Student: The target is a phosphopantetheine-binding protein from Eubacteriales Family XIII. Incertae Sedis: MDKYEQIARTVLEDACETDEIFEDYDMDLLDTGYLDSFALLEIIVSVEEAMGIKVKPTDINKEDIRTVNNFIRFLKKEGGGIADKLYL

The starting binder is a nanobody: EVQLAESGGGLVEPGGSLRLSCAASGRISLILIMGWGRQAPGKQRELVATIDVLDKINYVDSVKGRFTISRDNAKNTVYLQMNSLKPEDTAVYYCNAIFADEGLRPRESWGQGTQVTVSS

Predicted structure:
């Protein structure tokens, strides 16, 4: 499991208060009600702590947190992505 | 400090329309929820309409279909379009915001209010 997937699972499990969301990485976390506006704030705090970066609220939107897969993509973008490229 | 500046209140006949605006300014990291409450004389303040950072909108039942909330994120401004106004809509309308301060702590603020009067 790559570093960004690991961070995403930790952050989203805490924000949604369940691990059921990992049964489908394309599950809509907003329409199901797992995430709300306060969860977005918690996610920002958790990402800053886990990655040691600053996340401007304008750099994250509802589509970035809509699914586990979208959130992994967002984290790779914020972390530069290059460090986790395959070593093949 | 956060300031909420309301405008757009006034006197209107039954069936008329008004558009309220509220602009937020100050030390804000993120606006989580903006909206409108109202307080009629002798009554408790009630929330009327809210819109959150995820574009979720809620209305109190008495205004559904008549009032529309919207926002302009570039201006930190929320609008309330009030159509088909009734005498029972007469109240002071207050802007409300729930926001994250610079420490990412949730805070709540209310505006000073704007009077809406619906009368013949």
């Amino acid at each position: 499991m790559d570093k960004y997937e690991q961070i995403a699972r930790t952050v989203l499990e805490d924000a949604c208060e369940t691990d059921e969301i990992f049964e489908d990485y394309d599950m809509d976390l907003l329409d199901t009600g797992y995430l709300d506006s306060f969860a977005l704030l918690e996610i920002i705090v958790s990402v800053e702590e886990a990655m040691g970066i600053k996340v401007k609220p304008t750099d994250i939107n509802k589509e970035d947190i809509r699914t586990v897969n979208n959130f992994i993509r967002f984290l790779k973008k914020e972390g530069g992505g290059i460090a986790d490229k395959l070593y093949l | 400090e956060v300031q909420l500046a309301e405008s757009g209140g006034g006197l209107v006949e039954p069936g008329g329309s008004l558009r309220l605006s509220c602009a937020a300014s100050g030390r804000i990291s993120l606006i989580l929820i903006m909206g409108w409450g109202r307080q009629a004389p002798g009554k408790q303040r009630e929330l009327v309409a809210t819109i959150d950072v995820l574009d979720k909108i809620n209305y109190v039942d008495s205004v559904k279909g008549r009032f529309t909330i919207s926002r302009d994120n570039a201006k930190n401004t929320v609008y309330l379009q009030m159509n088909s106004l009734k005498p029972e809509d007469t109240a002071v309308y207050y802007c409300n915001a729930i926001f994250a301060d610079e420490g990412l702590r949730p805070r709540e603020s209310w505006g000073q209010g704007t009077q809406v009067t619906v009368s013949s």

How does it sit?

Tutor: The complexes are models, so structures and binding outcomes alike are predicted, not measured. Numbering is sequential along each chain, without an antibody scheme.

The site is mostly helical and hydrophobic. In CDR1, binder L30 meets target P57, L32 covers target S37, F38 and L41, and I33 touches target F38. In CDR2, binder D52, V53 and L54 gather around target S37, while binder D55 forms a salt bridge with target K62. In CDR3, binder I98 meets target F38, and binder A100, L104 and P106 surround target L41.

Student: What does V53E in CDR2 do?

Tutor: It scores far below the starting design. The valine rests against target S37 and L40, whereas the glutamate candidate cannot be placed reliably. Burying a charge beside a leucine is probably too costly.

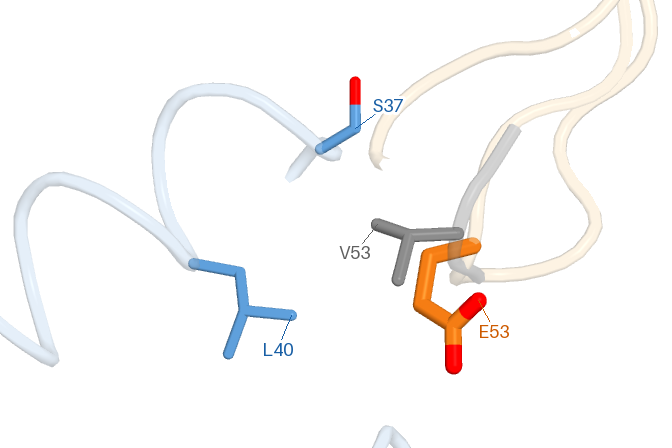
V53E near target S37 and L40, with the old side chain gray, the new one orange and target residues blue. Dashes in these pictures mark polar contacts in a single prediction; some don't hold up in repeat predictions, and the text doesn't count them.

Student: And I33T in CDR1?

Tutor: Predicted affinity is lower. Isoleucine lies against target F38, but threonine only grazes target S37. Binder P106 picks up contact with that ring, apparently too little to make up for a smaller, more polar residue at 33.

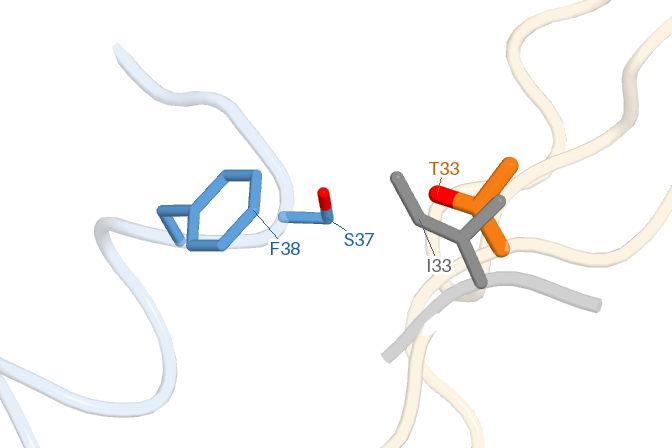
I33T beside target S37 and F38.

Student: What about L104R with R107P in CDR3?

Tutor: The pair ranks far worse, so the starting design stays. Binder L104 originally touches target L41 and V45, while R107 has no lasting contact. With both changed, no dependable pose emerges. Proline might distort the loop, but neither change is isolated.

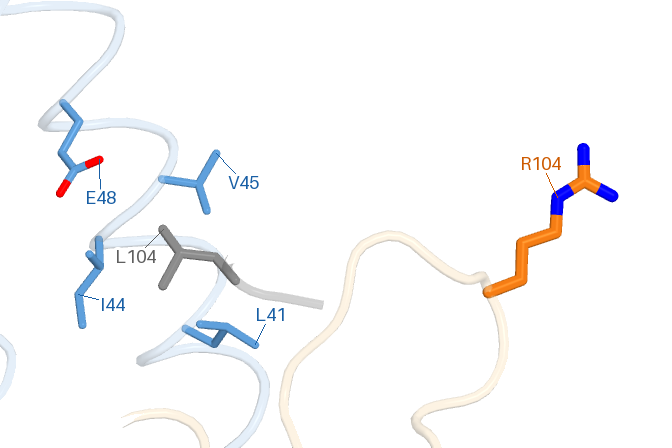
L104R laid onto the earlier pose, near target L41, I44, V45 and E48.

Student: How do L104F and P106M fare together?

Tutor: They underperform in silico. Phenylalanine keeps target L41 and V45 and adds I44, while position 106 switches from target L41 to F38. Binder I98 loses that ring, so the bulkier residues may be displacing useful packing.

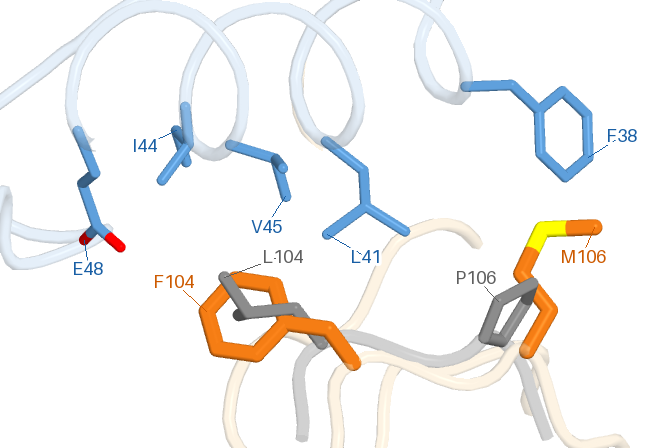
L104F and P106M with target F38, L41, I44 and V45.

Student: Suppose S29Y and L30M in CDR1 come with P106L?

Tutor: That candidate comes out ahead in the prediction and becomes the best design so far. Serine merely brushes target P57, but tyrosine lies against target I44 and P57 and hydrogen-bonds to the V55 backbone. Methionine extends position 30 from target P57 to L40, L41 and I44 as well. Leucine at 106 keeps target L41 and adds F38, although binder L104 loosens from target L41 and V45. Broader hydrophobic coverage plausibly helps, with no single change provably responsible.

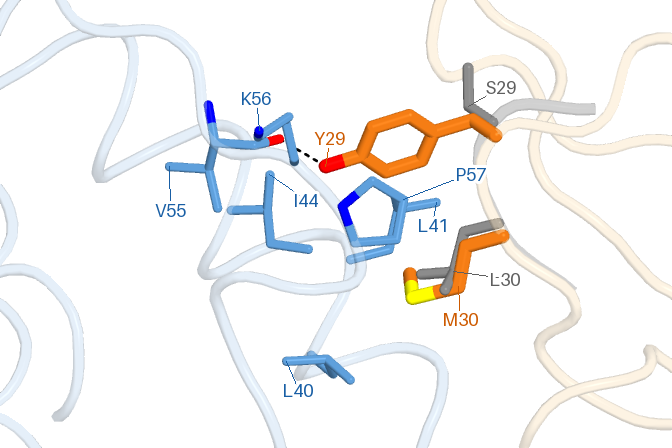
L30M and S29Y with target L40, L41, I44, V55 and P57.

Student: From there, what about Y29D and M30F?

Tutor: Predicted affinity is much lower. Aspartate trades the tyrosine's contacts for a salt bridge with target K56 and a backbone hydrogen bond with T58. Phenylalanine meets target K56 and P57, leaving L40, L41 and I44. Binder L32 also loses target S37 and F38, suggesting a costly shift from the helix toward the target's loop.

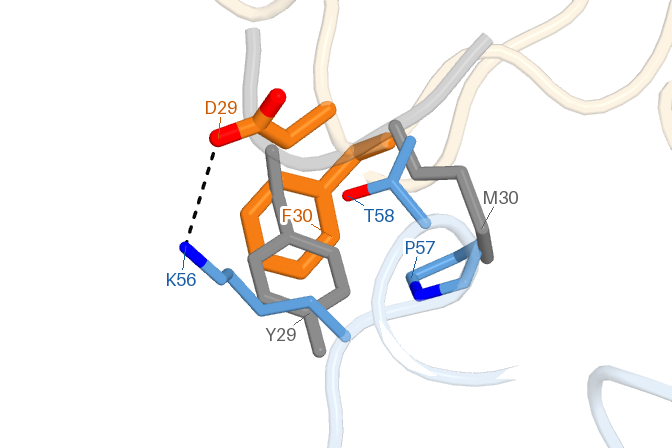
Y29D and M30F near target K56, P57 and T58, with the old binder laid onto the new pose.

Student: And Y29F, L54F and L104G, spread over the three loops?

Tutor: This ranks worse than the best design so far. Phenylalanine at 29 keeps hydrophobic packing but lacks a hydroxyl, and the bond to target V55 disappears. At 54, the ring keeps target D36 and K62, leaves S37, and reaches the target's L30, L40 and I65. Glycine gives up the faint contacts of binder L104. Their effects cannot be separated here.

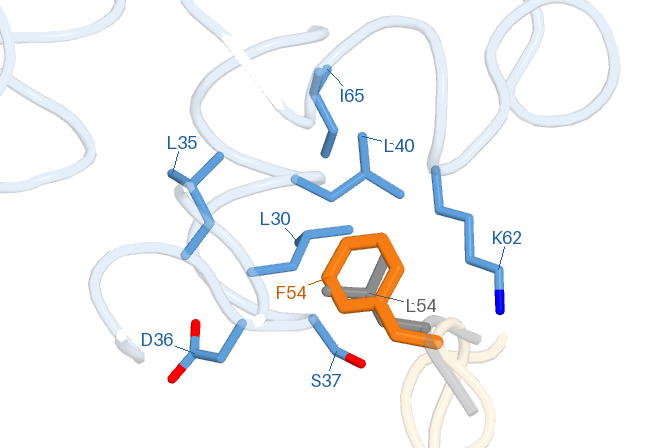
L54F among target L30, D36, L40, K62 and I65.

Student: What if L54F and L104G come with E108D in CDR3?

Tutor: That also scores below the best design so far. Binder F54 again spreads widely, now with a backbone hydrogen bond to target K62. Positions 104 and 108 make no stable contact, and binder M30 loses target L41. Extra contacts at 54 evidently guarantee nothing, though glycine could be masking a benefit by loosening CDR3.

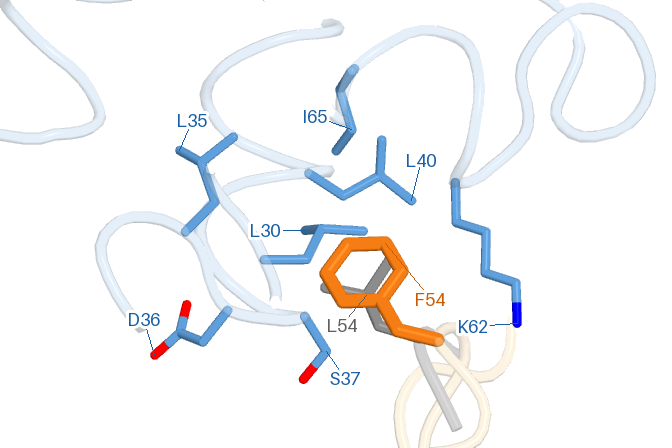
L54F with target L30, D36, S37, L40, K62 and I65.

Student: What happens with F99W in CDR3?

Tutor: It outperforms the best design so far in silico and is carried forward. Neither ring touches the target steadily, so direct contacts don't explain it. Binder L104 regains target L41 and V45, while binder M30 loses L41. Tryptophan may help by adjusting the loop's shape.

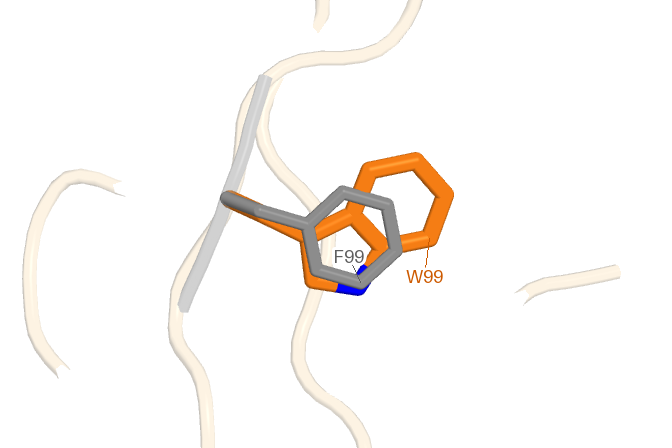
F99W, with no target residue close enough to be drawn.

Student: How about Y29I with L54N?

Tutor: The candidate falls far behind in the prediction and has no trustworthy pose. Isoleucine cannot reproduce the tyrosine's bond to target V55, and asparagine puts a polar group where leucine meets target D36, S37 and K62. Either could be responsible.

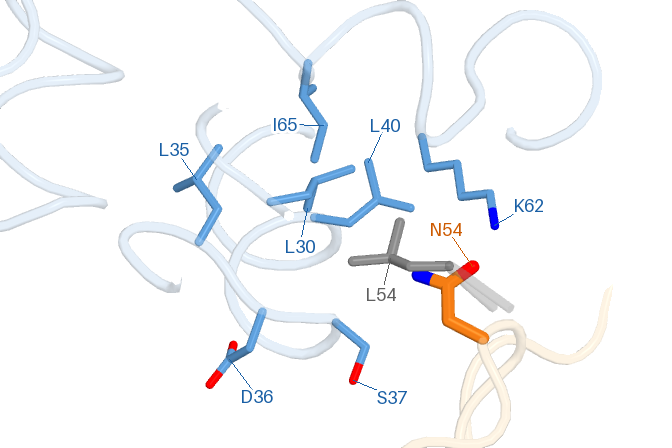
L54N near target D36, S37 and K62.

Student: And Y29S, M30L and L104Y?

Tutor: Together they rank far worse. Tyrosine at 104 keeps target L41 and V45 and hydrogen-bonds to E48. However, serine only skims target P57, and position 30 exchanges target L40, I44 and P57 for L41. The new CDR3 bond apparently cannot offset the thinner CDR1 packing.

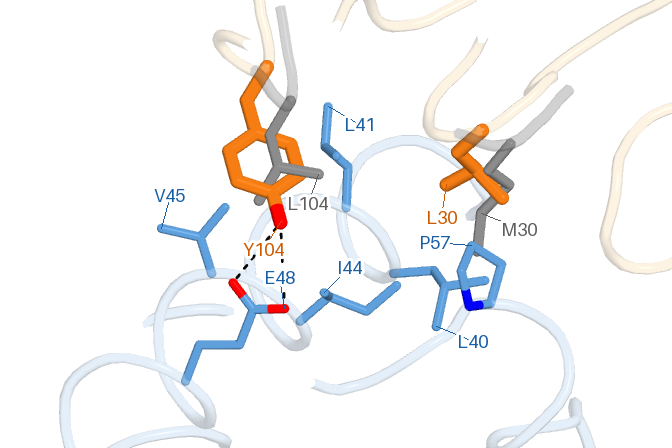
L104Y and M30L with target L40, L41, I44, V45, E48 and P57.

Student: What does Y29D do alone?

Tutor: It scores far below the best design so far. Aspartate again pairs with target K56 and bonds to T58, abandoning I44, V55 and P57. Binder M30 follows it toward target K56 and loses L40 and I44. An exposed salt bridge seems a poor exchange for hydrophobic packing.

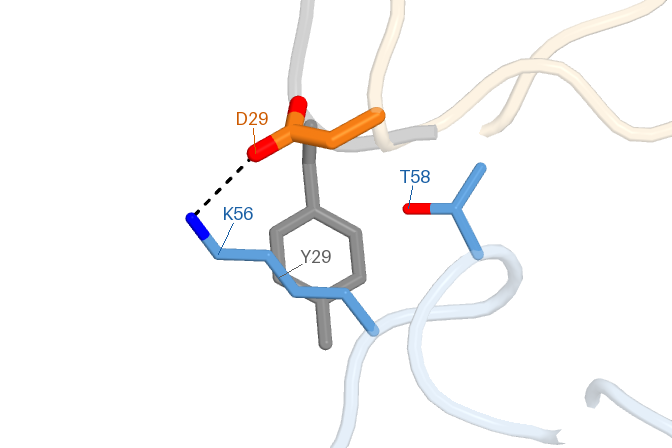
Y29D near target K56 and T58, with the old binder laid onto the new pose.

Student: What about just Y29S and M30L?

Tutor: Predicted affinity is again much lower, so a large drop doesn't require L104Y. Restoring these starting residues removes the contacts with target L40, I44 and V55, leaving leucine on target P57 and serine scarcely reaching it.

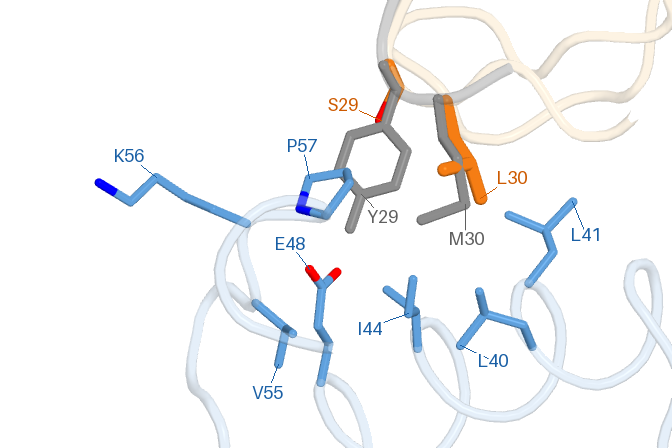
M30L and Y29S with target L40, L41, I44, V55 and P57.

Student: And Y29S by itself?

Tutor: The candidate underperforms badly in silico, even with binder M30 retained. Serine loses target I44 and the V55 backbone bond, and hardly meets P57. It has a hydroxyl, as tyrosine does, but is probably too short to put it in the same place.

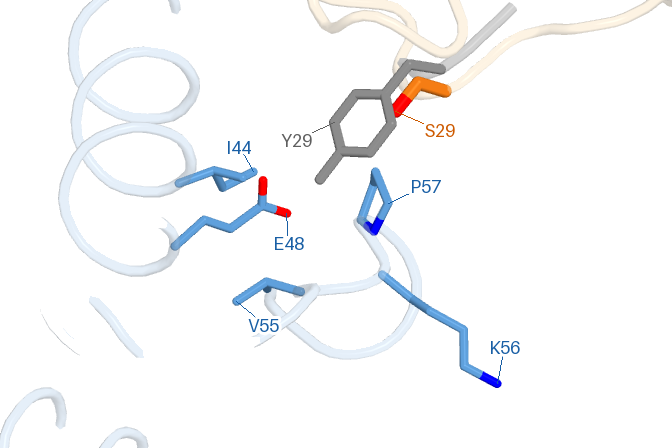
Y29S near target I44, V55 and P57.

Student: How does a longer side chain fare, as in Y29M?

Tutor: It comes out far behind in the prediction. Methionine keeps target P57 but loses I44 and the bond to V55, although binder M30 recovers target L41. Hydrophobic length alone appears insufficient, whereas tyrosine offers both a flat packing surface and a hydrogen-bonding tip.

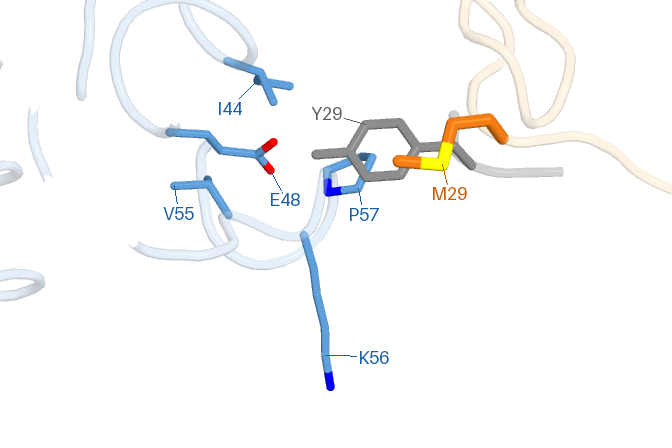
Y29M near target I44, V55 and P57.

Student: What about I28F in CDR1 with L104R?

Tutor: Predicted affinity is higher, and this becomes the best design so far. Position 104 gives up target L41 but keeps V45 and forms a salt bridge with E48, despite the like charge of target K54 nearby. Neither residue at 28 has a lasting target contact, while binder Y29 gains target L41.

Arginine's long stem and charged tip plausibly suit this edge of the hydrophobic patch, but I28F could contribute indirectly. The result also casts suspicion on R107P in the earlier pairing, though the surrounding sequence differs.

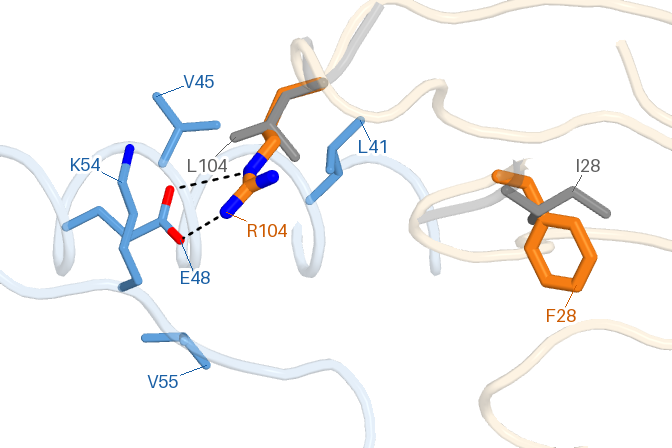
L104R and I28F with target L41, V45, E48 and K54.

Student: What happens with D55Y in CDR2?

Tutor: It ranks worse. Aspartate's salt bridge with target K62 disappears, and tyrosine finds no stable partner. Binder V53 and L54 also lose target S37, and binder M30 loses target I44. The charge pair may help hold CDR2 in place.

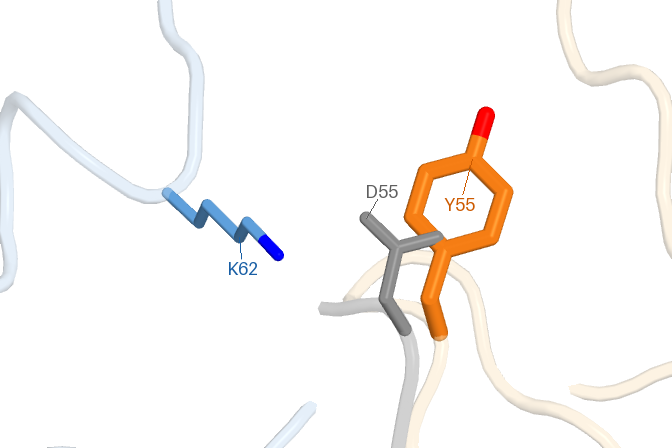
D55Y beside target K62.

Student: And I33Y, A100Y and L106W together?

Tutor: They score far below the best design so far. The tyrosines keep their predecessors' partners, target F38 for position 33 and L41 for position 100, while tryptophan loses leucine's hold on both. Binder D52 gains a hydrogen bond to target S37, but binder Y29 and M30 lose target I44, and binder L32 loses target L41. The combined bulk may push the loops off the helix.

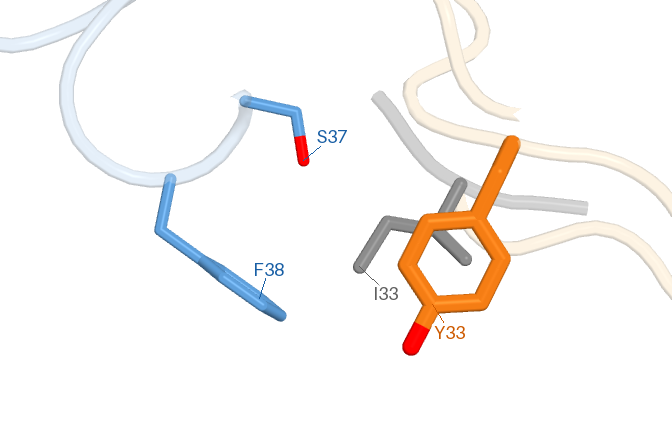
I33Y beside target S37 and F38.

Student: Which design is best overall?

Tutor: The one carrying I28F, S29Y, L30M, F99W, L104R and P106L. It ranks far better than the starting design, and its interface is modelled with confidence.

Its sequence is: EVQLAESGGGLVEPGGSLRLSCAASGRFYMILIMGWGRQAPGKQRELVATIDVLDKINYVDSVKGRFTISRDNAKNTVYLQMNSLKPEDTAVYYCNAIWADEGRRLRESWGQGTQVTVSS

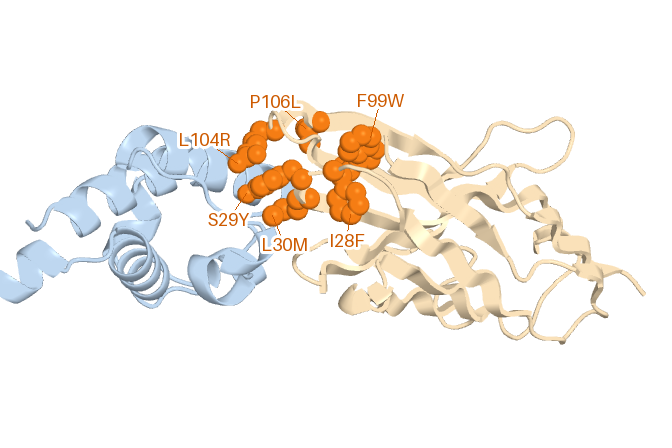
The whole final complex, with the target pale blue, the binder pale orange and side chains that differ from the start as orange spheres.

Student: So what does this target want from a binder?

Tutor: The predictions favor hydrophobic coverage of target F38, L41, I44 and P57, with polar anchors around it. The clearest preference is tyrosine at binder position 29, which packs there and bonds to the target V55 backbone. Binder M30, L32, I33, I98, A100 and L106 complete the patch with nonaromatic hydrophobic side chains, while V53 and L54 cover target S37.

At the edges, the favored design pairs binder D55 with target K62 and binder R104 with target E48, though R104 shares its gain with F28. Tryptophan is preferred at 99, apparently for indirect reasons.

The predictions argue against replacing binder Y29 or D55, placing a negative charge at 53, or making 33 smaller and polar. Combinations that add several bulky residues around target F38 and L41, or put glycine or proline into CDR3, also fare worse, although those changes are never isolated.